Side-chain replacements in a minibinder against a thioredoxin-like protein

A site made largely of nonpolar side chains and exposed loop backbone poses an awkward chemical problem. There is little charge to pair with, so a binder must match the shape of the greasy groups while satisfying the peptide groups it covers. The site in this run belonged to a thioredoxin-like fold domain-containing protein from Bacillota, and the binder was a helical minibinder of 81 residues. All structures and changes in binding were computed, and none was measured at the bench.

Target sequence: MNIKILGSQCAVSNYYQETVEKIAQSLNLTYTIEKIEDDEQLRRYAVYIGCLIGYCPGCNYVPRDSSADKYTPALVINGELKLHSCFPSDEIFIKLLSEYL

Starting binder: SSEDTAELRDVLREMYDRGMPSKYLDRLVIIVAKAVFQGESAEDAKREIEDVMSEMPGDVYRRFRDHARRLADLIEAYKAQ

Predicted complex (target, then binder):
């Protein structure tokens, strides 16, 4: 399975990627994973850079598109957008990734 | 909402503006995200904040100990709502 993490260069999105990979490994899934930070690539999924806290110190990117309804962090599996605009609990990630066992 | 987290954001921003090293600040941001969005308890968040602070050199610890205490208090207040 192919996993793409849509996120900015920030501690929260990096931790999101680490969490997904940890859980995929614990489920013994066969996967590839990459982080997508490029705005044009994000927009292929209709996703825009966002910040869950509102302003994260050290974030290199400030959201500008107030008309968007889908924001990072986001999860794409096999080209399908599964999650956006949230950082759910590990239990939700386990449930979602278990669909690919 | 962003208003519910405004005070947490302000404390994190102040630590950034006052020169908190990024390796510690990044961990504090993650603790806030875990408590606010992933359901981690205020008790566990406080312990994790204390762990980060214990790793700091003494001058960094003294500079930011009051900020860290306030961050833990704000998380507790947020989750008590």
């Amino acid at each position: 399975m192919n996993i793409k993490i849509l996120g900015s260069q920030c501690a929260v999105s990096n931790y999101y990627q680490e969490t997904v990979e940890k859980i995929a490994q614990s489920l013994n899934l066969t996967y590839t994973i990459e982080k997508i930070e490029d705005d044009e690539q994000l927009r292929r999924y209709a996703v825009y850079i966002g910040c869950l806290i509102g302003y994260c110190p050290g974030c290199n990117y400030v959201p500008r598109d107030s008309s968007a309804d889908k924001y990072t962090p986001a999860l794409v599996i096999n080209g399908e957008l599964k999650l956006h605009s949230c950082f759910p609990s590990d239990e939700i990630f386990i449930k979602l990734l278990s669909e690919y066992l | 909402s962003s208003e519910d987290t405004a005070e947490l954001r302000d404390v994190l921003r102040e630590m950034y503006d006052r020169g908190m090293p990024s390796k510690y600040l990044d961990r504090l941001v993650i603790i806030v995200a875990k408590a606010v969005f992933q359901g981690e308890s205020a008790e566990d968040a406080k312990r994790e904040i204390e762990d980060v602070m214990s790793e700091m050199p003494g001058d960094v610890y003294r500079r930011f100990r009051d900020h860290a205490r306030r961050l833990a208090d704000l998380i507790e207040a947020y989750k008590a709502q």

Two binder helices faced the target at the start. On helix 1, Arg9, Arg13 and Tyr16 followed the target loop from Ile53 to Gly58. On helix 2, Leu25 and Phe37 met the same loop at Pro57 and Leu52, respectively, while Asp26, Ile30 and Lys34 lay along the target helix bearing Ala11 and Tyr15. The binder's Gln38 reached a second target loop at Phe87 and Pro88. Each candidate was made from the best design so far, the parent sequence, and compared with it.

D4L was predicted to be neutral and was not kept. Neither aspartate nor leucine at this helix 1 position made a lasting contact with the target, so the added hydrophobic surface apparently had nothing to cover.

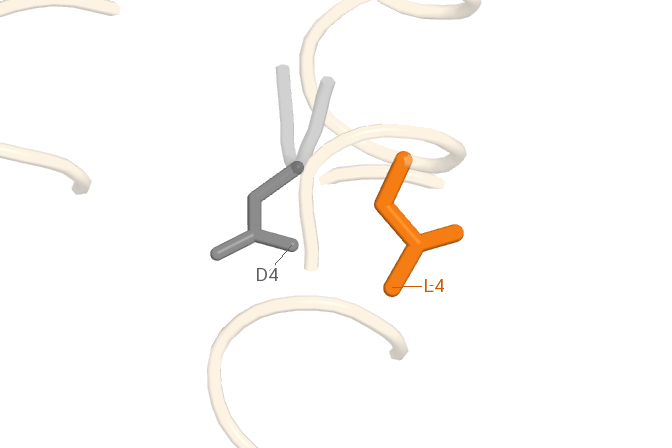
D4L, with the old binder laid onto the new pose and no target residue near enough to draw; close-ups show the old side chain in gray, the new one in orange and target residues in blue. Each close-up shows one of several predicted models, with close polar atoms joined by dashes; the description keeps to bonds found in a majority of the models.

F37K+Q38S ranked worse than the parent sequence. On helix 2, Phe37 had rested against the target's Leu52, and Gln38 had lain on its Phe87 while hydrogen bonding to the Pro88 backbone. The candidate could not be placed reliably, so its new contacts are unknown. A charge beside leucine could be costly, and serine may be too short to reach the backbone, but the two effects were not separated.

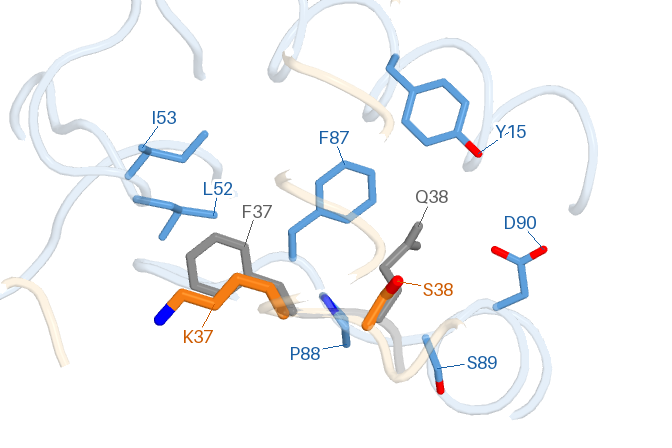
F37K+Q38S laid onto the earlier design's pose, with target residues including Leu52, Phe87 and Pro88.

With R9E+K34E, predicted affinity decreased sharply. The binder's Arg9 had stretched along target residues Ile53, Gly54 and Tyr55 and donated a hydrogen bond to the Ile53 backbone, while its Lys34 had leaned on the target's Tyr15. No dependable binding mode emerged after the two charge reversals. Carboxylates are plausibly poor partners for nonpolar groups and backbone carbonyls, though either replacement could have caused most of the loss.

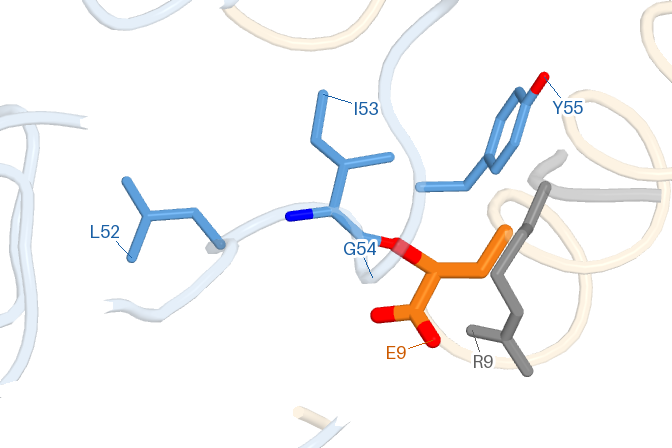
R9E beside target residues Leu52, Ile53, Gly54 and Tyr55.

The calculation disfavored A33G+K34L. On helix 2, Ala33 had only grazed the target's Val12, next to the contact between binder Lys34 and target Tyr15. The new complex was too uncertain to read. Glycine removes a methyl group and tends to loosen a helix, but its effect could not be distinguished from that of the leucine.

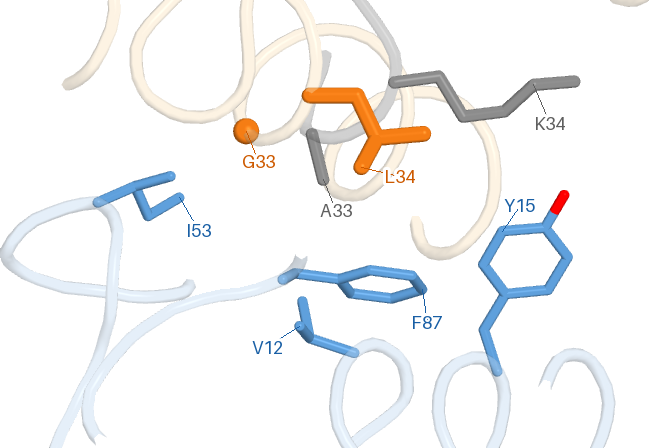
A33G+K34L with target residues Val12, Tyr15, Ile53 and Phe87.

R13N ranked about level with the parent sequence, which stayed in place. Arg13 on helix 1 had both lain against the target's Tyr55 and hydrogen bonded to it, whereas the shorter asparagine merely brushed target residues Cys56 and Pro57. Those arginine interactions therefore seemed to contribute little, however convincing they looked in the structure.

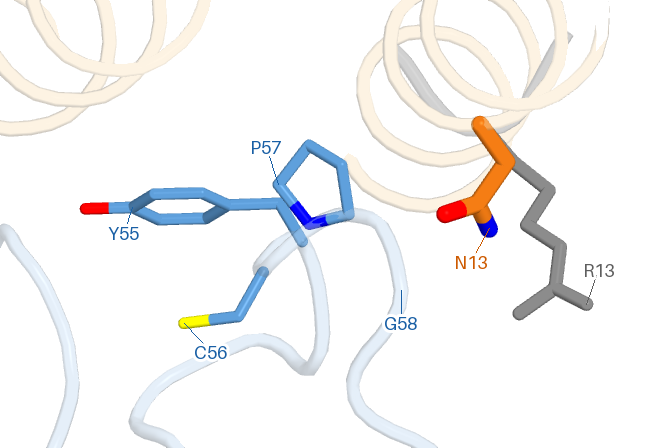
R13N near the target loop from Tyr55 to Gly58.

R9T+I30T was predicted to be strongly deleterious. It removed the binder arginine that ran along the target's Ile53 loop, together with the helix 2 isoleucine that covered the target's Ala11 and Tyr15, and left no trustworthy pose. Threonine offers less nonpolar surface than isoleucine and is a mediocre helix former, so both helices may have suffered.

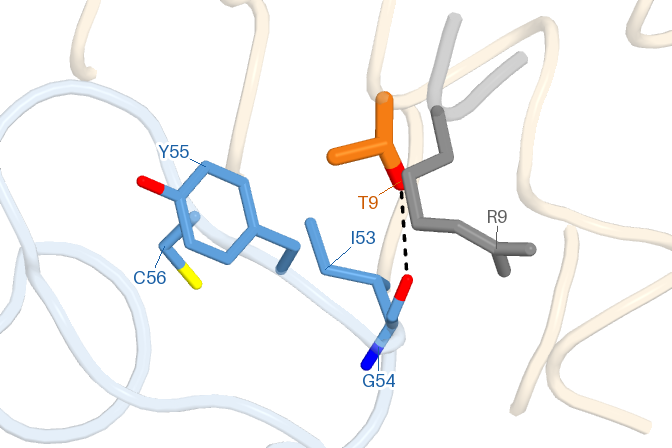
R9T with target residues Ile53, Gly54, Tyr55 and Cys56.

R9F+R13L ranked lower than the parent sequence. Both helix 1 arginines, which had hydrogen bonded to the target's Ile53 backbone and Tyr55, became hydrophobic residues, and the binder's placement became uncertain. Simply making this face greasier was evidently not enough to suit the loop.

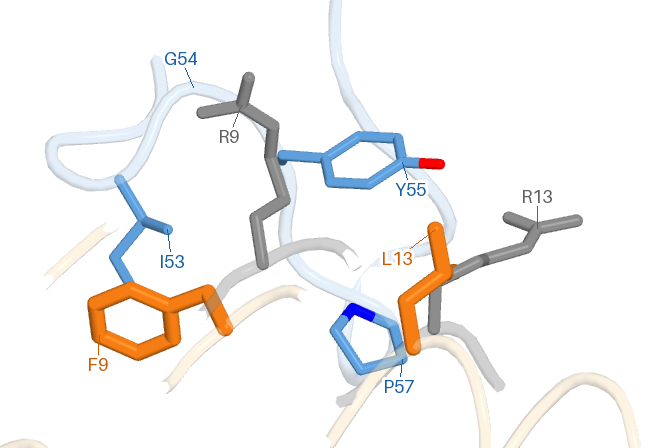
R9F+R13L opposite target residues Ile53, Gly54, Tyr55 and Pro57.

R9F alone also decreased predicted affinity, so the preceding loss did not require Leu13. Without a reliable pose, the cause remained a matter of inference. Arginine had been able to bend along the target's Ile53 and Gly54, and a broad, rigid ring may fit poorly so close to the loop backbone.

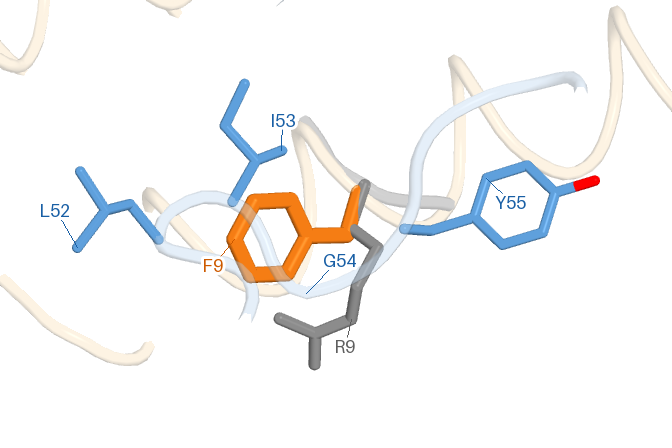
R9F next to the target loop from Leu52 to Tyr55.

K34L on its own was predicted to be deleterious, which meant it could have accounted for the earlier result with A33G. Again the new contacts could not be established. The binder's lysine may suit the target's Tyr15 because its methylene chain can lie against the ring while its amine stays in water, an arrangement that the shorter, branched leucine cannot copy.

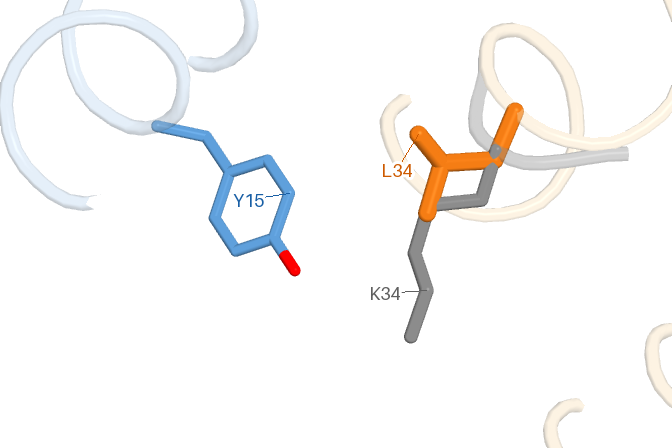
K34L and the target's Tyr15.

A33V ranked far better and became the parent sequence. Where the binder's alanine had scarcely reached the target's Val12, valine sat against both Val12 and Phe87. Its two extra methyl groups probably filled a gap between the target helix and the second loop, burying nonpolar surface on both. Because this replacement was made alone, the large gain belonged to position 33.

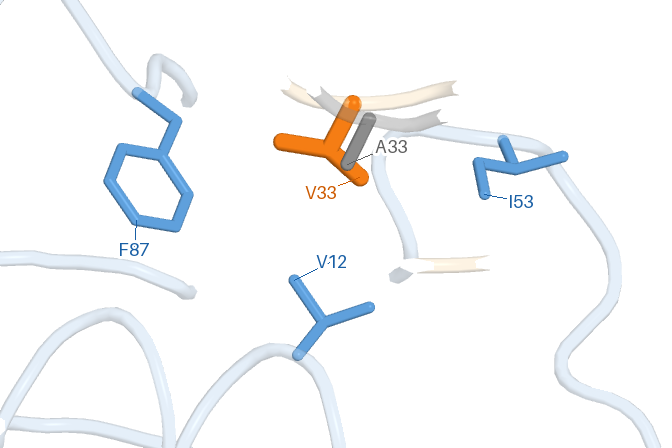
A33V among target residues Val12, Ile53 and Phe87.

On the new Val33 background, R9N+Q38E was strongly disfavored. The binder's Arg9 and Gln38 had hydrogen bonded to the target backbone at Ile53 and Pro88, respectively, and the candidate had no well-defined pose. Glutamate has nearly the shape of glutamine but cannot donate a hydrogen bond to a carbonyl. That is a plausible liability, although the asparagine may also have contributed.

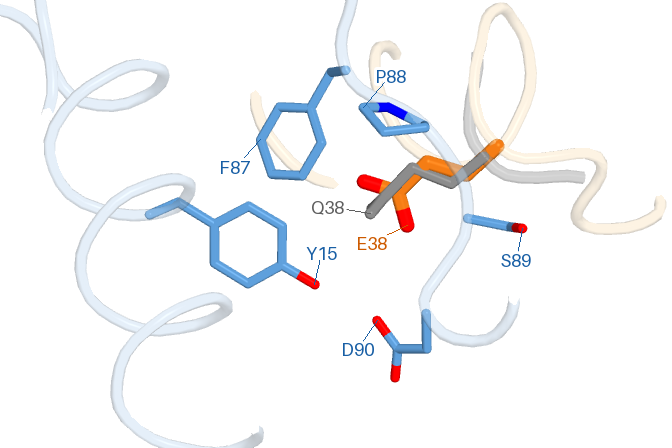
Q38E with the target's Tyr15 and its loop from Phe87 to Asp90.

Predicted affinity fell steeply with Q38Y. The binder's glutamine had fitted against target residues Phe87 and Pro88 while bonding to the backbone of the latter, and the tyrosine candidate could not be positioned with confidence. This single replacement showed that position 38 was sensitive in its own right, presumably because a bulky phenol cannot reproduce the geometry of a slender amide.

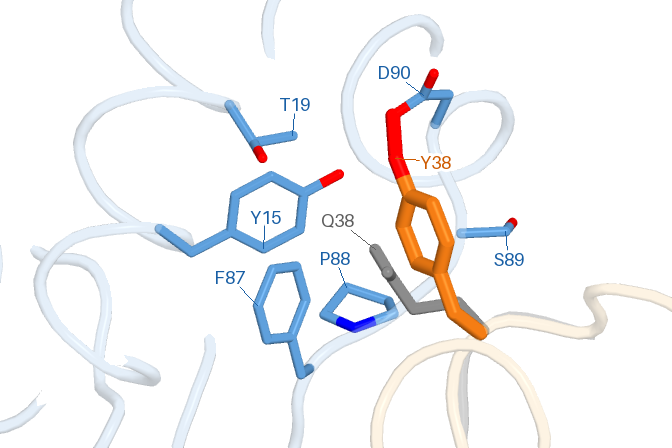
Q38Y with target residues including Tyr15, Thr19, Phe87 and Pro88.

R9A+R13K was predicted to be beneficial, and both replacements joined Val33 in the parent sequence. Ala9 still touched the target's Ile53 and Gly54, but gave up the backbone hydrogen bond and the contact with Tyr55. Lys13 lay against Tyr55 as arginine had. Elsewhere, the binder's Leu12 and Val32 gained contacts with the target's Ile53, while its Tyr16 left target residues Pro57 and Gly58. A small residue at position 9 may have let Ile53 settle between the two binder helices, although neither replacement was tested alone. Arg9 was thus dispensable in this background, even though every earlier candidate that changed it had ranked lower.

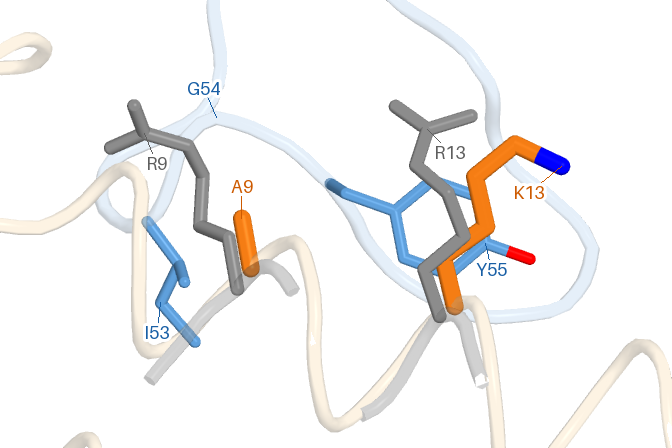
R9A+R13K beside target residues Ile53, Gly54 and Tyr55.

K13F left predicted affinity essentially unchanged and was not carried forward. Phenylalanine kept the lysine's contact with the target's Tyr55 and extended to Cys56 and Pro57, and the binder's Tyr16 returned to Pro57. The extra contacts brought no advantage, in keeping with the tolerance that position 13 had shown for asparagine.

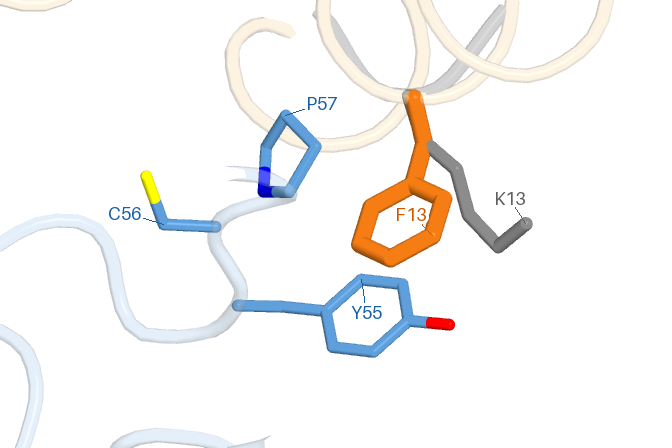
K13F with target residues Tyr55, Cys56 and Pro57.

V60L was neutral in the calculation, and the parent sequence was retained. This position lay on binder helix 4, where neither valine nor the slightly larger leucine engaged the target consistently.

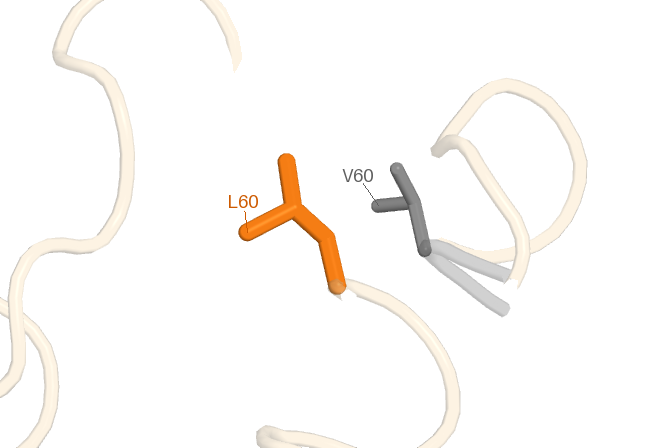
V60L, with no target residue close enough to be drawn.

F37M ranked worse. Methionine still met the target's Leu52, as phenylalanine had, but on the neighboring helix the binder's Leu12 lost its contact with target Ile53. A flexible thioether may support this loop less well than a broad aromatic ring does.

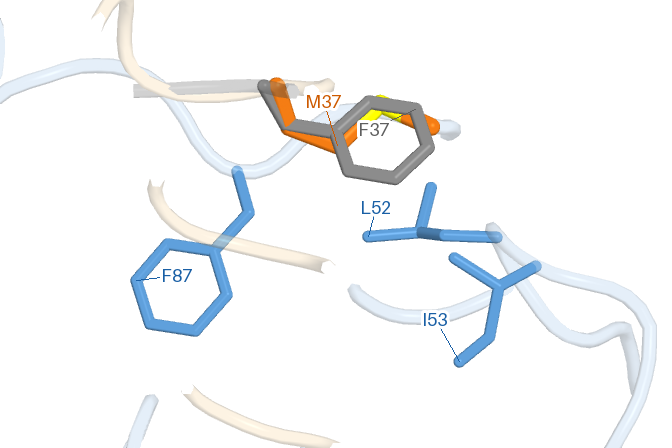
F37M near target residues Leu52, Ile53 and Phe87.

F37V was likewise disfavored. Valine touched the target's Phe87 as well as Leu52, and the binder's Tyr16 regained target Pro57 and Gly58. However, binder residues Leu12 and Gln38 lost their packing against the target's Ile53 and Pro88, respectively. Both smaller side chains at position 37 had thus cost the same Leu12 contact, which suggested that the ring helped to set how the whole binder was seated.

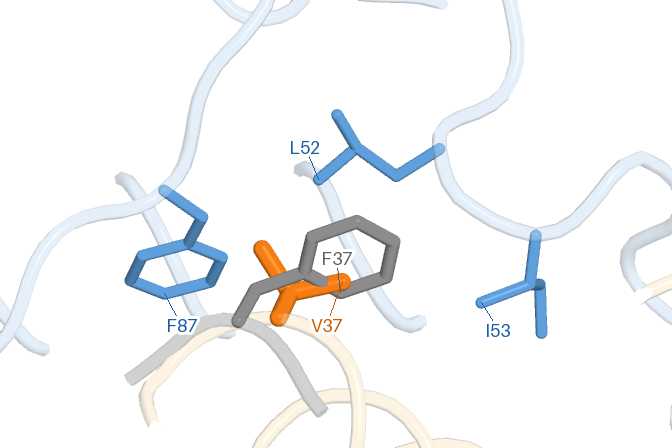
F37V with target residues Leu52, Ile53 and Phe87.

T5K+Y78W decreased predicted affinity and was set aside. In the parent sequence, Thr5 on helix 1 touched the target's Ile53 and hydrogen bonded to its backbone. Lysine contacted both Leu52 and Ile53 and moved the hydrogen bond to the Leu52 backbone. Once more the binder's Leu12 parted from Ile53, while its Tyr16 picked up target Pro57. Position 78 on helix 4 made no persistent target contact as either residue, so the lysine was the likelier cause, though an indirect effect of tryptophan was not excluded.

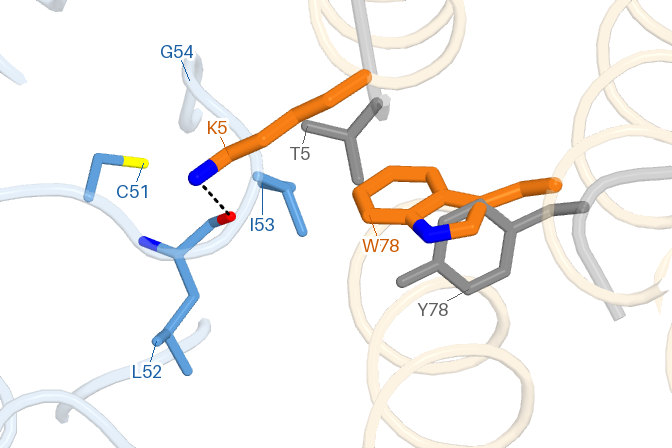
T5K+Y78W, with target residues Cys51, Leu52, Ile53 and Gly54.

The best design of the run carried R9A+R13K+A33V. It ranked far higher than the starting binder, and its interface was predicted with confidence.

Final binder: SSEDTAELADVLKEMYDRGMPSKYLDRLVIIVVKAVFQGESAEDAKREIEDVMSEMPGDVYRRFRDHARRLADLIEAYKAQ

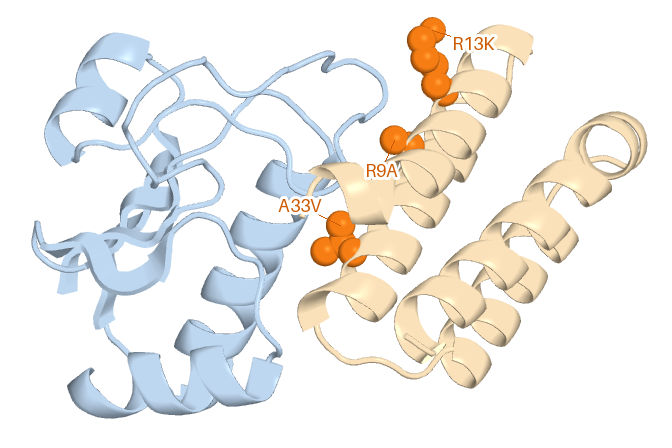
The whole final complex, with the target in pale blue, the binder in pale orange and the side chains that differ from the start as orange spheres.

Taken together, the predictions favored close nonpolar packing around the target's Val12, Ile53 and Phe87. Valine at binder position 33 touched all three in the final complex and gave the clearest gain. Ile53 was further enclosed by the binder's Thr5, Ala9, Leu12 and Val32, with Thr5 bonding to its backbone. On helix 2, the calculation preferred an aromatic ring at position 37 against the target's Leu52, lysine at 34 along its Tyr15, and glutamine at 38 to hydrogen bond to its Pro88 backbone. On helix 1, it favored a small alanine at position 9, tested together with lysine at 13, a position that otherwise tolerated quite different side chains.

The predictions argued against phenylalanine at binder position 9, leucine at 34, smaller hydrophobic residues at 37 and tyrosine at 38. The paired replacements that put glutamate on the binding face also ranked far lower, while single changes away from the interface made no appreciable difference. Extra contacts toward the target's Pro57 brought no predicted benefit, and every candidate that separated the binder's Leu12 from the target's Ile53 ranked below its parent sequence.